# Reading a minibinder interface through its substitutions

The target is a DUF1307 domain-containing protein from Bacillota.

Target sequence: MSDLTHQKSKSTEKAPVTVKKTNKVKVIDCKNDSSQQVTFEAKGDKIQKMTQKFTMGFSDLGITEDMNSEQIQSKINSSLDDKYNSIEGVHVSTQLKDKQVEVTLEMDFKTANIDMLIENNLLDKGEAQSDYVSLKKTQNAFKKEGFACITK

Starting minibinder: MSLEERRRKRREILRVLRRMFEELKRNGRISEESRRELGRLLRELAGHSSNEFIFFLASIRPQPGVLSVIITLVEAAFDLWDEIEEERER

The predicted pose of the binder on its target:
């Protein structure tokens, strides 16, 4: 294949694409036996986005069937907006379904300030060295905690 | 239990959860003393199953952001309960 794939205008036998592994976004899904899920989007060893998902039952929160679900959702949304969704690169959302609160926490390291994430207790200082978060180190830490990881 | 006592217990539960977060941040684990105190407080507050919540917390692999969001959700639920109980006592 042509080296002209860096230039993209020519489709001869020379090209493509093959040596661009560090420019390709990898997606790694990690799950444990407690329905926690973590997804990493990375270029090379640099994580670009980290998405964490977990579920809390209504019983974990003391929510009963006679409580108004719109009030519950509104209260949760207001609290998350005040505390997290104002932070650049951070988004926390919930979905109420089947007497559970499904939680999604996203951190976009392309836009977030890593020092601000540490200051707001969203990231440990040891996870972010040299102004980026390492995929290899982070994935290994989750595997050590019992997560099974699959590259997509 | 009076409204004031329930509200005091909820504040105590939140204090213990915040302490557990600080223990996790400093030590990488949550102390047995904090787990026992949380269990006692949940048993004393009517309507909570302490065993289910303790099992949930033990099953979560602690990350700073995850625990922080859990505490925020508990705060929101407790604030809603405080509002409901005030309305019922009018």
């Amino acid at each position: 294949m042509s080296d002209l794939t860096h230039q993209k205008s020519k489709s001869t036998e020379k090209a493509p694409v093959t040596v661009k592994k560090t420019n390709k976004v990898k997606v790694i899904d990690c799950k444990n036996d407690s329905s926690q899920q973590v997804t990493f989007e990375a270029k090379g060893d640099k994580i670009q986005k980290m998405t964490q998902k977990f579920t809390m039952g209504f019983s974990d929160l003391g929510i009963t069937e006679d409580m108004n679900s719109e009030q519950i959702q509104s209260k949760i949304n207001s609290s998350l907006d005040d505390k997290y969704n104002s932070i650049e690169g951070v988004h926390v959302s919930t979905q109420l379904k089947d007497k559970q609160v499904e939680v999604t926490l996203e951190m976009d390291f392309k836009t977030a300030n890593i020092d601000m994430l540490i200051e707001n207790n969203l990231l440990d200082k040891g996870e972010a060295q040299s102004d980026y978060v390492s995929l290899k180190k982070t994935q290994n830490a989750f595997k050590k905690e019992g997560f099974a990881c699959i590259t997509k | 239990m009076s409204l004031e006592e329930r509200r005091r217990k909820r504040r105590e539960i939140l204090r213990v959860l915040r302490r557990m977060f600080e223990e996790l941040k400093r030590n990488g684990r949550i102390s047995e003393e904090s787990r026992r105190e949380l269990g006692r407080l949940l048993r004393e507050l009517a309507g909570h199953s302490s065993n289910e919540f303790i099992f949930f917390l033990a099953s979560i692999r602690p990350q700073p952001g995850v625990l922080s969001v859990i505490i925020t959700l508990v705060e929101a639920a407790f604030d809603l309960w405080d509002e409901i109980e005030e309305e019922r006592e009018r």

All structures here are computer models, and all binding outcomes are predicted from them rather than measured.

## 1. S59N + G65F + V69F + I70F

For binding to the target, S59N + G65F + V69F + I70F is predicted to be very harmful. The new phenylalanines on helix 4 all find hydrophobic partners, but binder V66 loses target Q52 and F54. Together the rings may crowd this surface. The starting design remains the parent.

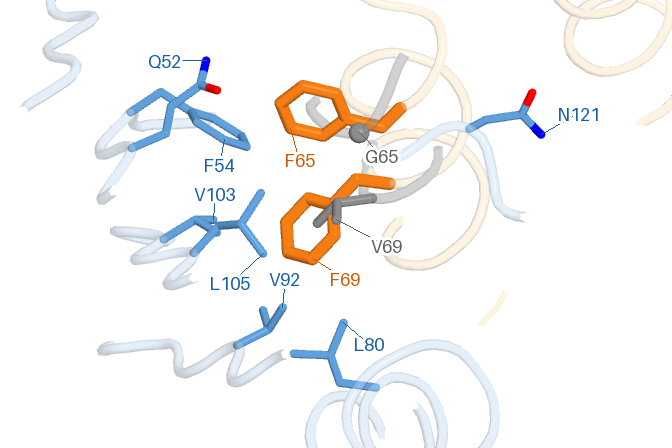
V69F and G65F near target Q52, F54, V92 and L105, with old side chains gray, new ones orange and target residues blue. Each close-up shows one of several predicted models, with close polar atoms joined by dashes; the text goes by what most predictions agree on, which may be fewer bonds.

## 2. L73H

For L73H, the computed verdict is strongly unfavorable. The parent's leucine, on helix 4, rests against target I76, while the mutant cannot be placed reliably. This lone substitution suggests that a polar ring is a poor fit for a greasy site.

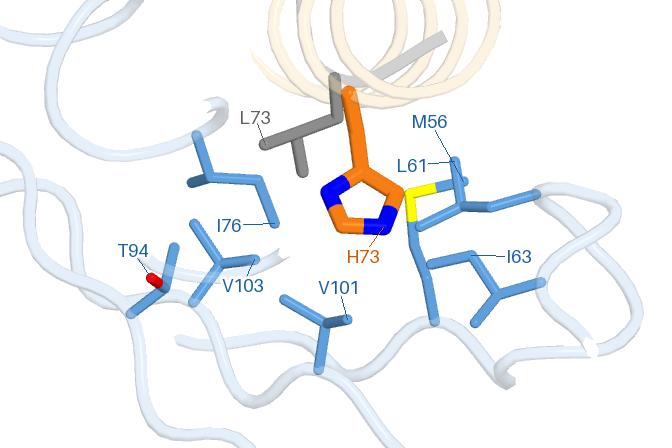
L73H overlaid on the parent's pose, near target M56, L61 and I76.

## 3. F56L + S68N + L73R

F56L + S68N + L73R is expected to yield a far looser binder. The original side chains meet target F54, Y84 and I76, respectively, and the mutant has no dependable binding geometry. Burying arginine's charge is a plausible cause, though not an isolated one.

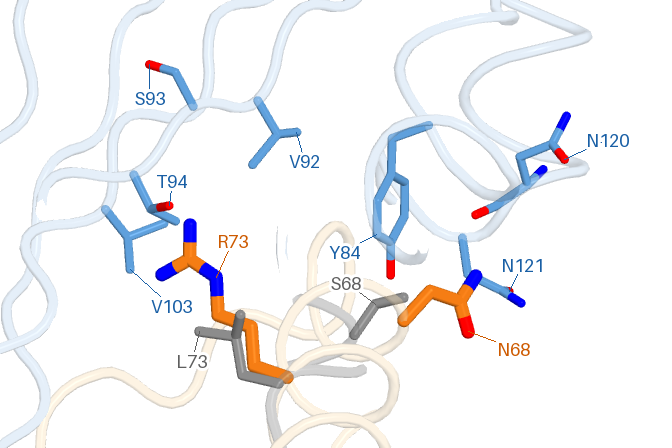
L73R and S68N overlaid on the parent's pose, near target Y84, V92, V103 and N121.

## 4. E52N + V69M + W81H

The E52N + V69M + W81H mutant is modelled as about as good a binder as the parent, which stays. Binder M69 keeps valine's hydrophobic partners and adds target V103, while H81 preserves tryptophan's hydrogen bond to the target's G62 backbone. Binder N52 only grazes the surface. The essential chemistry seems preserved.

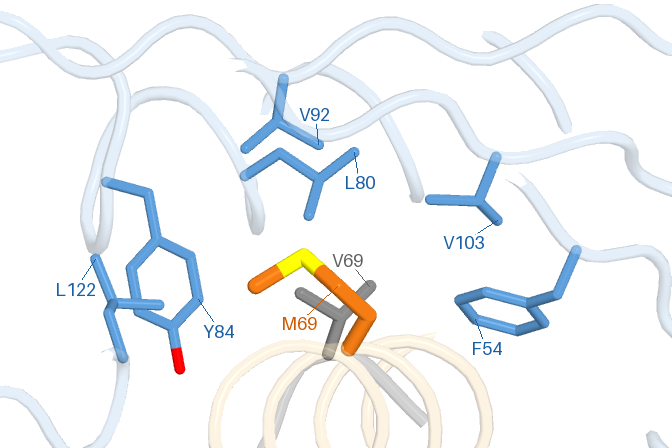
V69M among target F54, Y84, V92 and V103.

## 5. H48T + F56H + E75S

Predicted binding after H48T + F56H + E75S is worse than the parent's. Binder F56, on helix 3, leans on target F54, whereas histidine only brushes target S34. Binder A76 also loses target K75 and I76. Positions 48 and 75 have no stable contacts to lose, making the missing aromatic pairing a likely contributor.

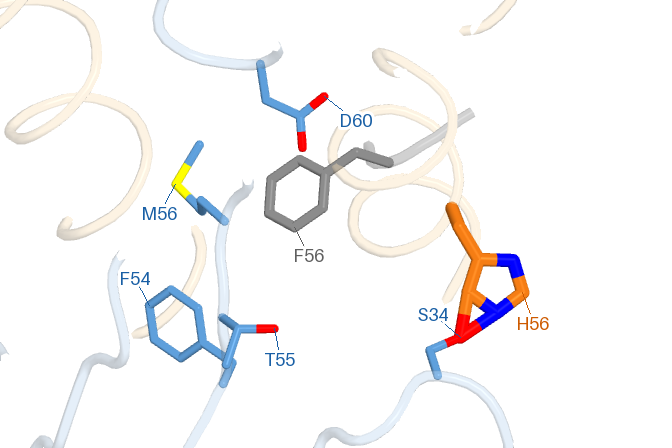
F56H near target S34, F54 and M56.

## 6. E52I + L80K + E83H

With E52I + L80K + E83H, modelled engagement fades sharply. Late in helix 4, binder K80 gives up leucine's contact with target M67, and H83 loses glutamate's salt bridge to target K75. Position 52 stays off the interface. Either loss could matter, and a new bridge from binder D79 to target K75 does not compensate.

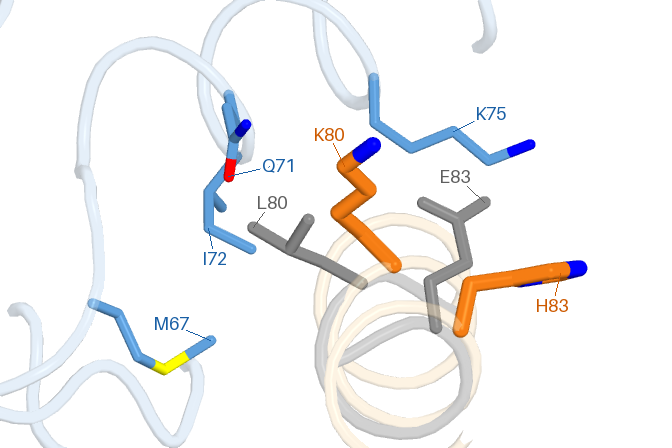
L80K and E83H beside target M67, Q71, I72 and K75.

## 7. F21Q + V66E + T72A

F21Q + V66E + T72A is predicted to benefit binding. Binder Q21 still touches target N121, and E66 keeps target F54 while hydrogen bonding to Q36. Binder A72 trades threonine's hydrogen bond to target Y84 for a backbone bond to S79 and contact with K83. No single substitution can take the credit, and all three pass into the new parent.

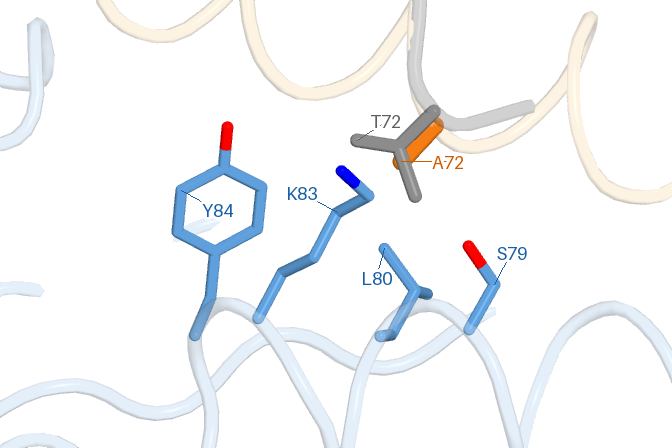
T72A beside target S79, L80, K83 and Y84.

## 8. I60V + Q63E + F78V

For I60V + Q63E + F78V, the computed verdict is neutral, so the parent stays. Binder V60 loses target S34 and Q36, while position 78 has little to lose. In the loop, binder E63 adds target M50 but approaches the like-charged E127. Gains and costs may cancel.

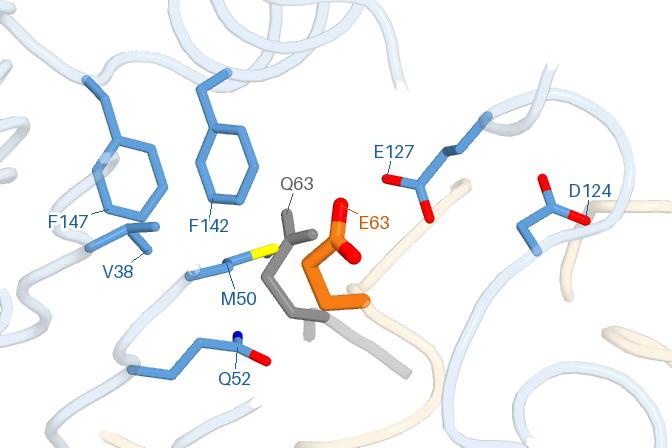
Q63E near target M50, Q52, E127 and F142.

## 9. V69E

V69E is expected to yield a much looser binder, and no trustworthy complex emerges. The parent's valine nestles against target strand residues F54, V92 and V103. Since methionine is tolerated in mutant 4, the likely problem is stripping water from a carboxylate to bury it among nonpolar side chains.

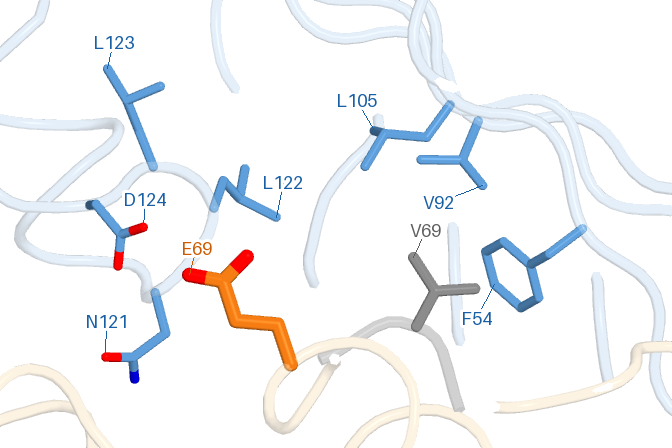
V69E overlaid on the parent's pose, near target F54, V92 and L105.

## 10. K25E + N51I + A76I + E83W

The K25E + N51I + A76I + E83W mutant is modelled as a far worse binder than the parent. Positions 25 and 51 remain peripheral. Binder I76 reaches target S79, which loses its bond to the binder's A72 backbone. Binder W83 touches target Q71 but cannot form the K75 salt bridge, a possibly costly loss shared with mutant 6.

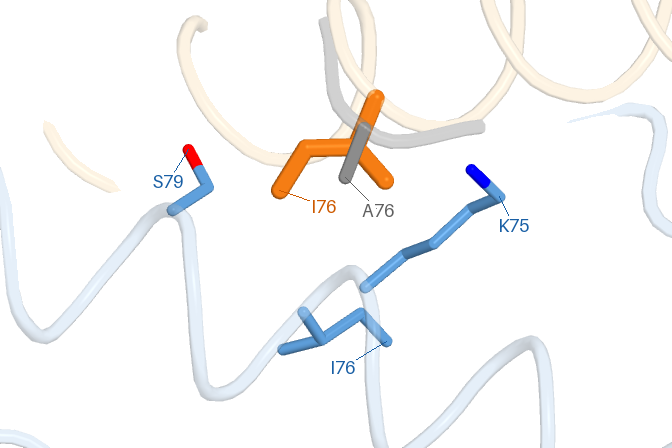
A76I against target K75, I76 and S79.

## 11. A46F + F55K + E66V + W81I

Predicted binding after A46F + F55K + E66V + W81I is better, making this the new parent. Binder F46 reaches from helix 2 to target L61 and G62, which alanine does not. Binder I81 loses tryptophan's hydrogen bond but lies against target G62 and M67. The restored V66 keeps target F54, and binder K55 has no stable partner. Broader hydrophobic coverage of the target loop may explain the gain.

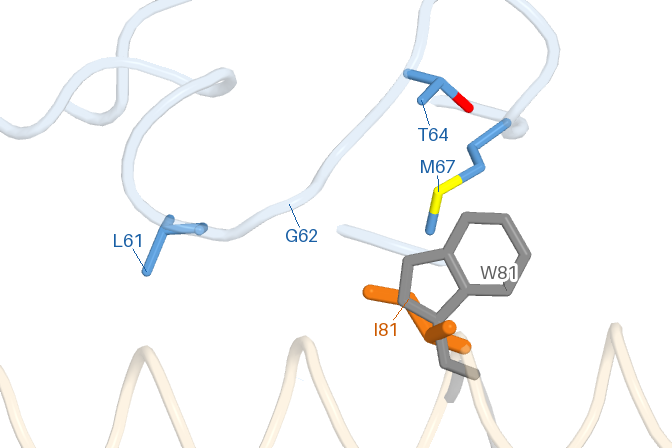
W81I beside target L61, G62, T64 and M67.

## 12. R61S

With R61S, modelled engagement intensifies, and the substitution is carried forward. The binder's loop arginine forms a salt bridge with target D124 and a backbone hydrogen bond to E145, whereas serine merely skims E145. Those losses do not explain the gain. Elsewhere, binder H48 and S50 acquire hydrogen bonds to the target's S59 backbone and D60, so the binder may settle differently.

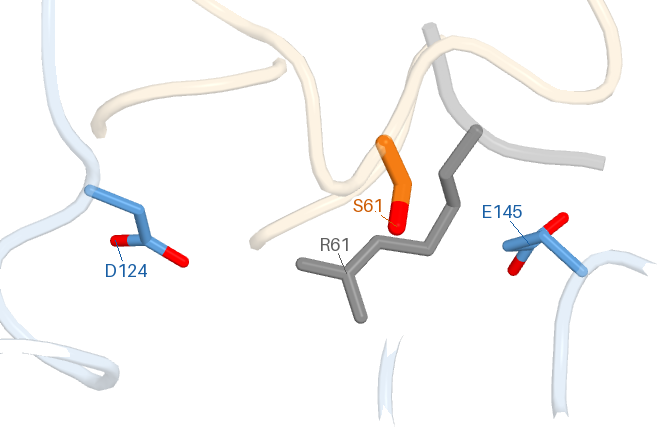
R61S near target D124 and E145.

## 13. L24R + Q63T + P64S

L24R + Q63T + P64S is predicted to harm binding. Binder R24 gains a salt bridge to target D124, and T63 retains target Q52 and F142. Binder S64 replaces proline's packing against target L123 and D124 with hydrogen bonds. The added polar contacts do not account for the decline, but proline's rigidity at the start of helix 4 may matter.

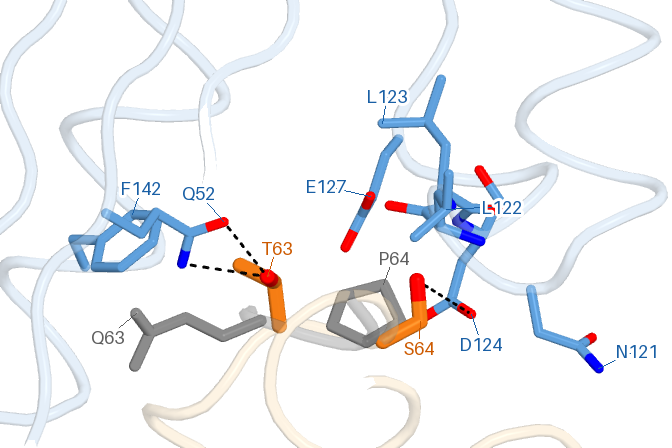
P64S and Q63T near target Q52, L123, D124 and F142.

## 14. K55A + A72S + L73E

For K55A + A72S + L73E, the computed verdict is strongly unfavorable, and the mutant's placement is uncertain. In this parent, K55 pairs with target D33, A72 makes only glancing contacts, and L73 sits against target M56 and I76. As with histidine and arginine earlier, polarity at position 73 is the leading suspect.

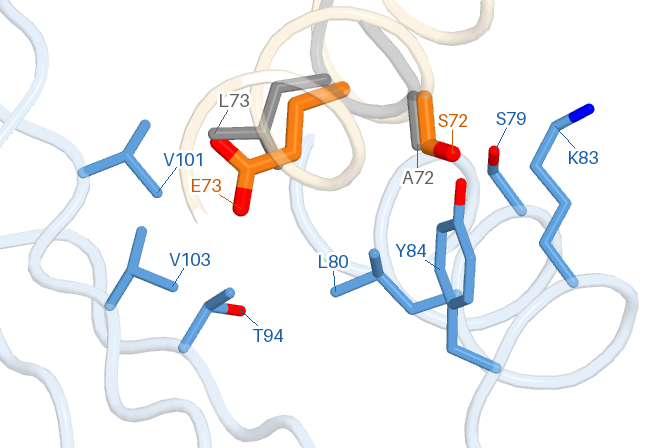
L73E and A72S overlaid on the parent's pose, near target S79, Y84, T94 and V103.

## 15. F53K + P64G + V69L

F53K + P64G + V69L is expected to yield a looser binder. Binder K53 abandons phenylalanine's contacts with target M56 and D60, and G64 loses proline's hold on target L123 and D124. Binder L69 keeps target F54 and V92 and adds Y84 and L105, so the other two substitutions look more responsible.

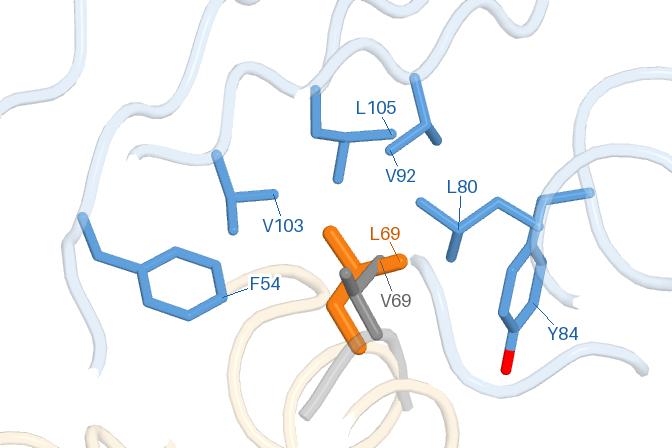
V69L among target F54, Y84, V92 and L105.

## 16. P62L + A76Q + A77K

The P62L + A76Q + A77K mutant is modelled as a worse binder than the parent. Binder L62 loses proline's contacts with target A141, F142 and E145. On helix 4, Q76 hydrogen bonds to target S79, and K77 to the target backbone at F58 and D60. These long side chains may fit less snugly than alanines, and binder H48 also loses target S59.

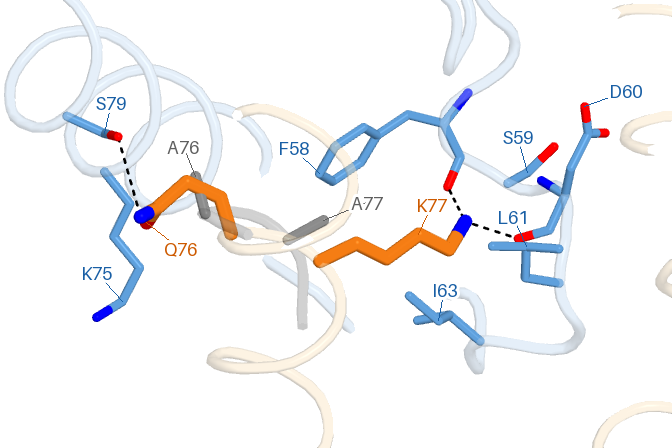
A77K and A76Q near target F58, D60, L61, K75 and S79.

## 17. K55F + Q63T + V66D

Predicted binding after K55F + Q63T + V66D is worse than the parent's. Binder F55 forfeits the salt bridge to target D33, T63 keeps glutamine's partners, and D66 hydrogen bonds to target Q36 and Q52. Glutamate at 66 is accepted in mutant 7, so charge there is an incomplete explanation. Binder P62 slipping off target A141 and F142 may contribute.

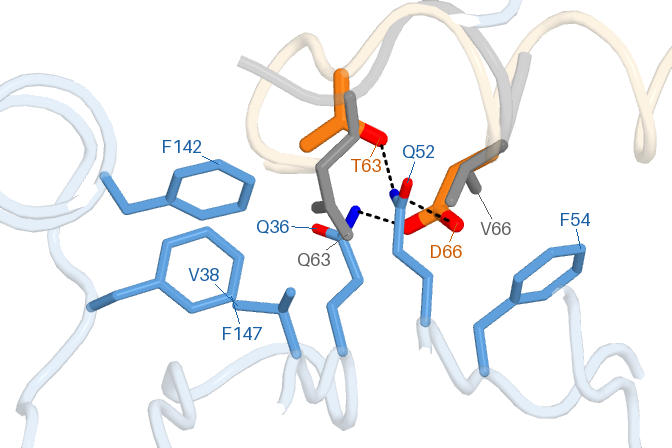
Q63T and V66D near target Q36, Q52, F54 and F142.

## 18. S50D + Q63L + P64A + A72T

With S50D + Q63L + P64A + A72T, modelled engagement fades. Binder D50 and L63 lose hydrogen bonds to target D60 and Q52, respectively, and A64 only brushes proline's partners. Binder T72 regains its bond to target Y84, apparently too little to offset these losses.

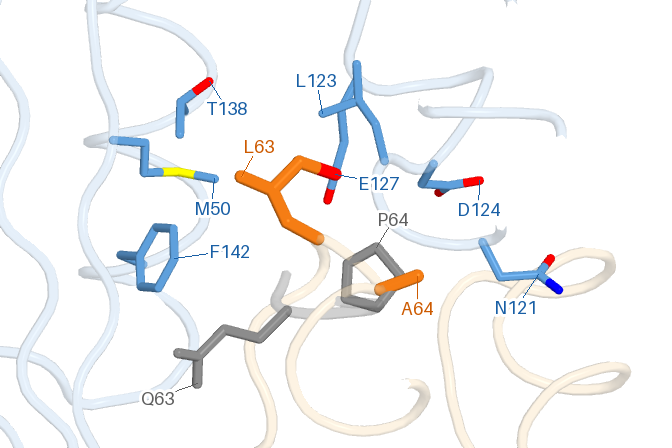
Q63L and P64A near target L123, D124 and F142.

## What this target wants from a binder

The best design is mutant 12, predicted to bind far better than the start. It carries F21Q + A46F + F55K + R61S + T72A + W81I.

Final sequence: MSLEERRRKRREILRVLRRMQEELKRNGRISEESRRELGRLLRELFGHSSNEFIKFLASISPQPGVLSVIIALVEAAFDLIDEIEEERER

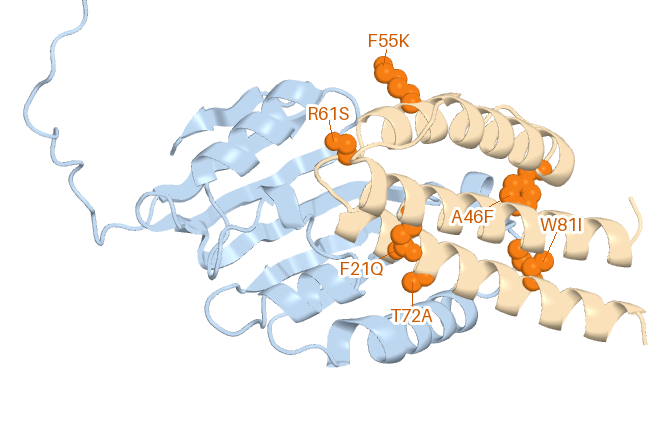
The final complex, with the target pale blue, the binder pale orange and side chains that differ from the start as orange spheres.

The predictions favor a hydrophobic face on helix 4, with moderately sized side chains at binder 69, 70 and 73 against target F54, M56, I76 and V92. Single substitutions give the clearest warnings: avoid glutamate at 69 and histidine at 73. They also favor serine over arginine at 61.

Combined substitutions offer more tentative guidance. They favor aromatic rings at binder 46, 53 and 56, facing target L61, M56 and F54, along with prolines at binder 62 and 64 and alanines at 76 and 77. Further along helix 4, they favor leucine at 80 against target M67 and an acid at 83 opposite target K75.

Avoid clustering bulky rings early in helix 4, and be wary of trading close packing for extra hydrogen bonds, which often accompany weaker predicted binding here.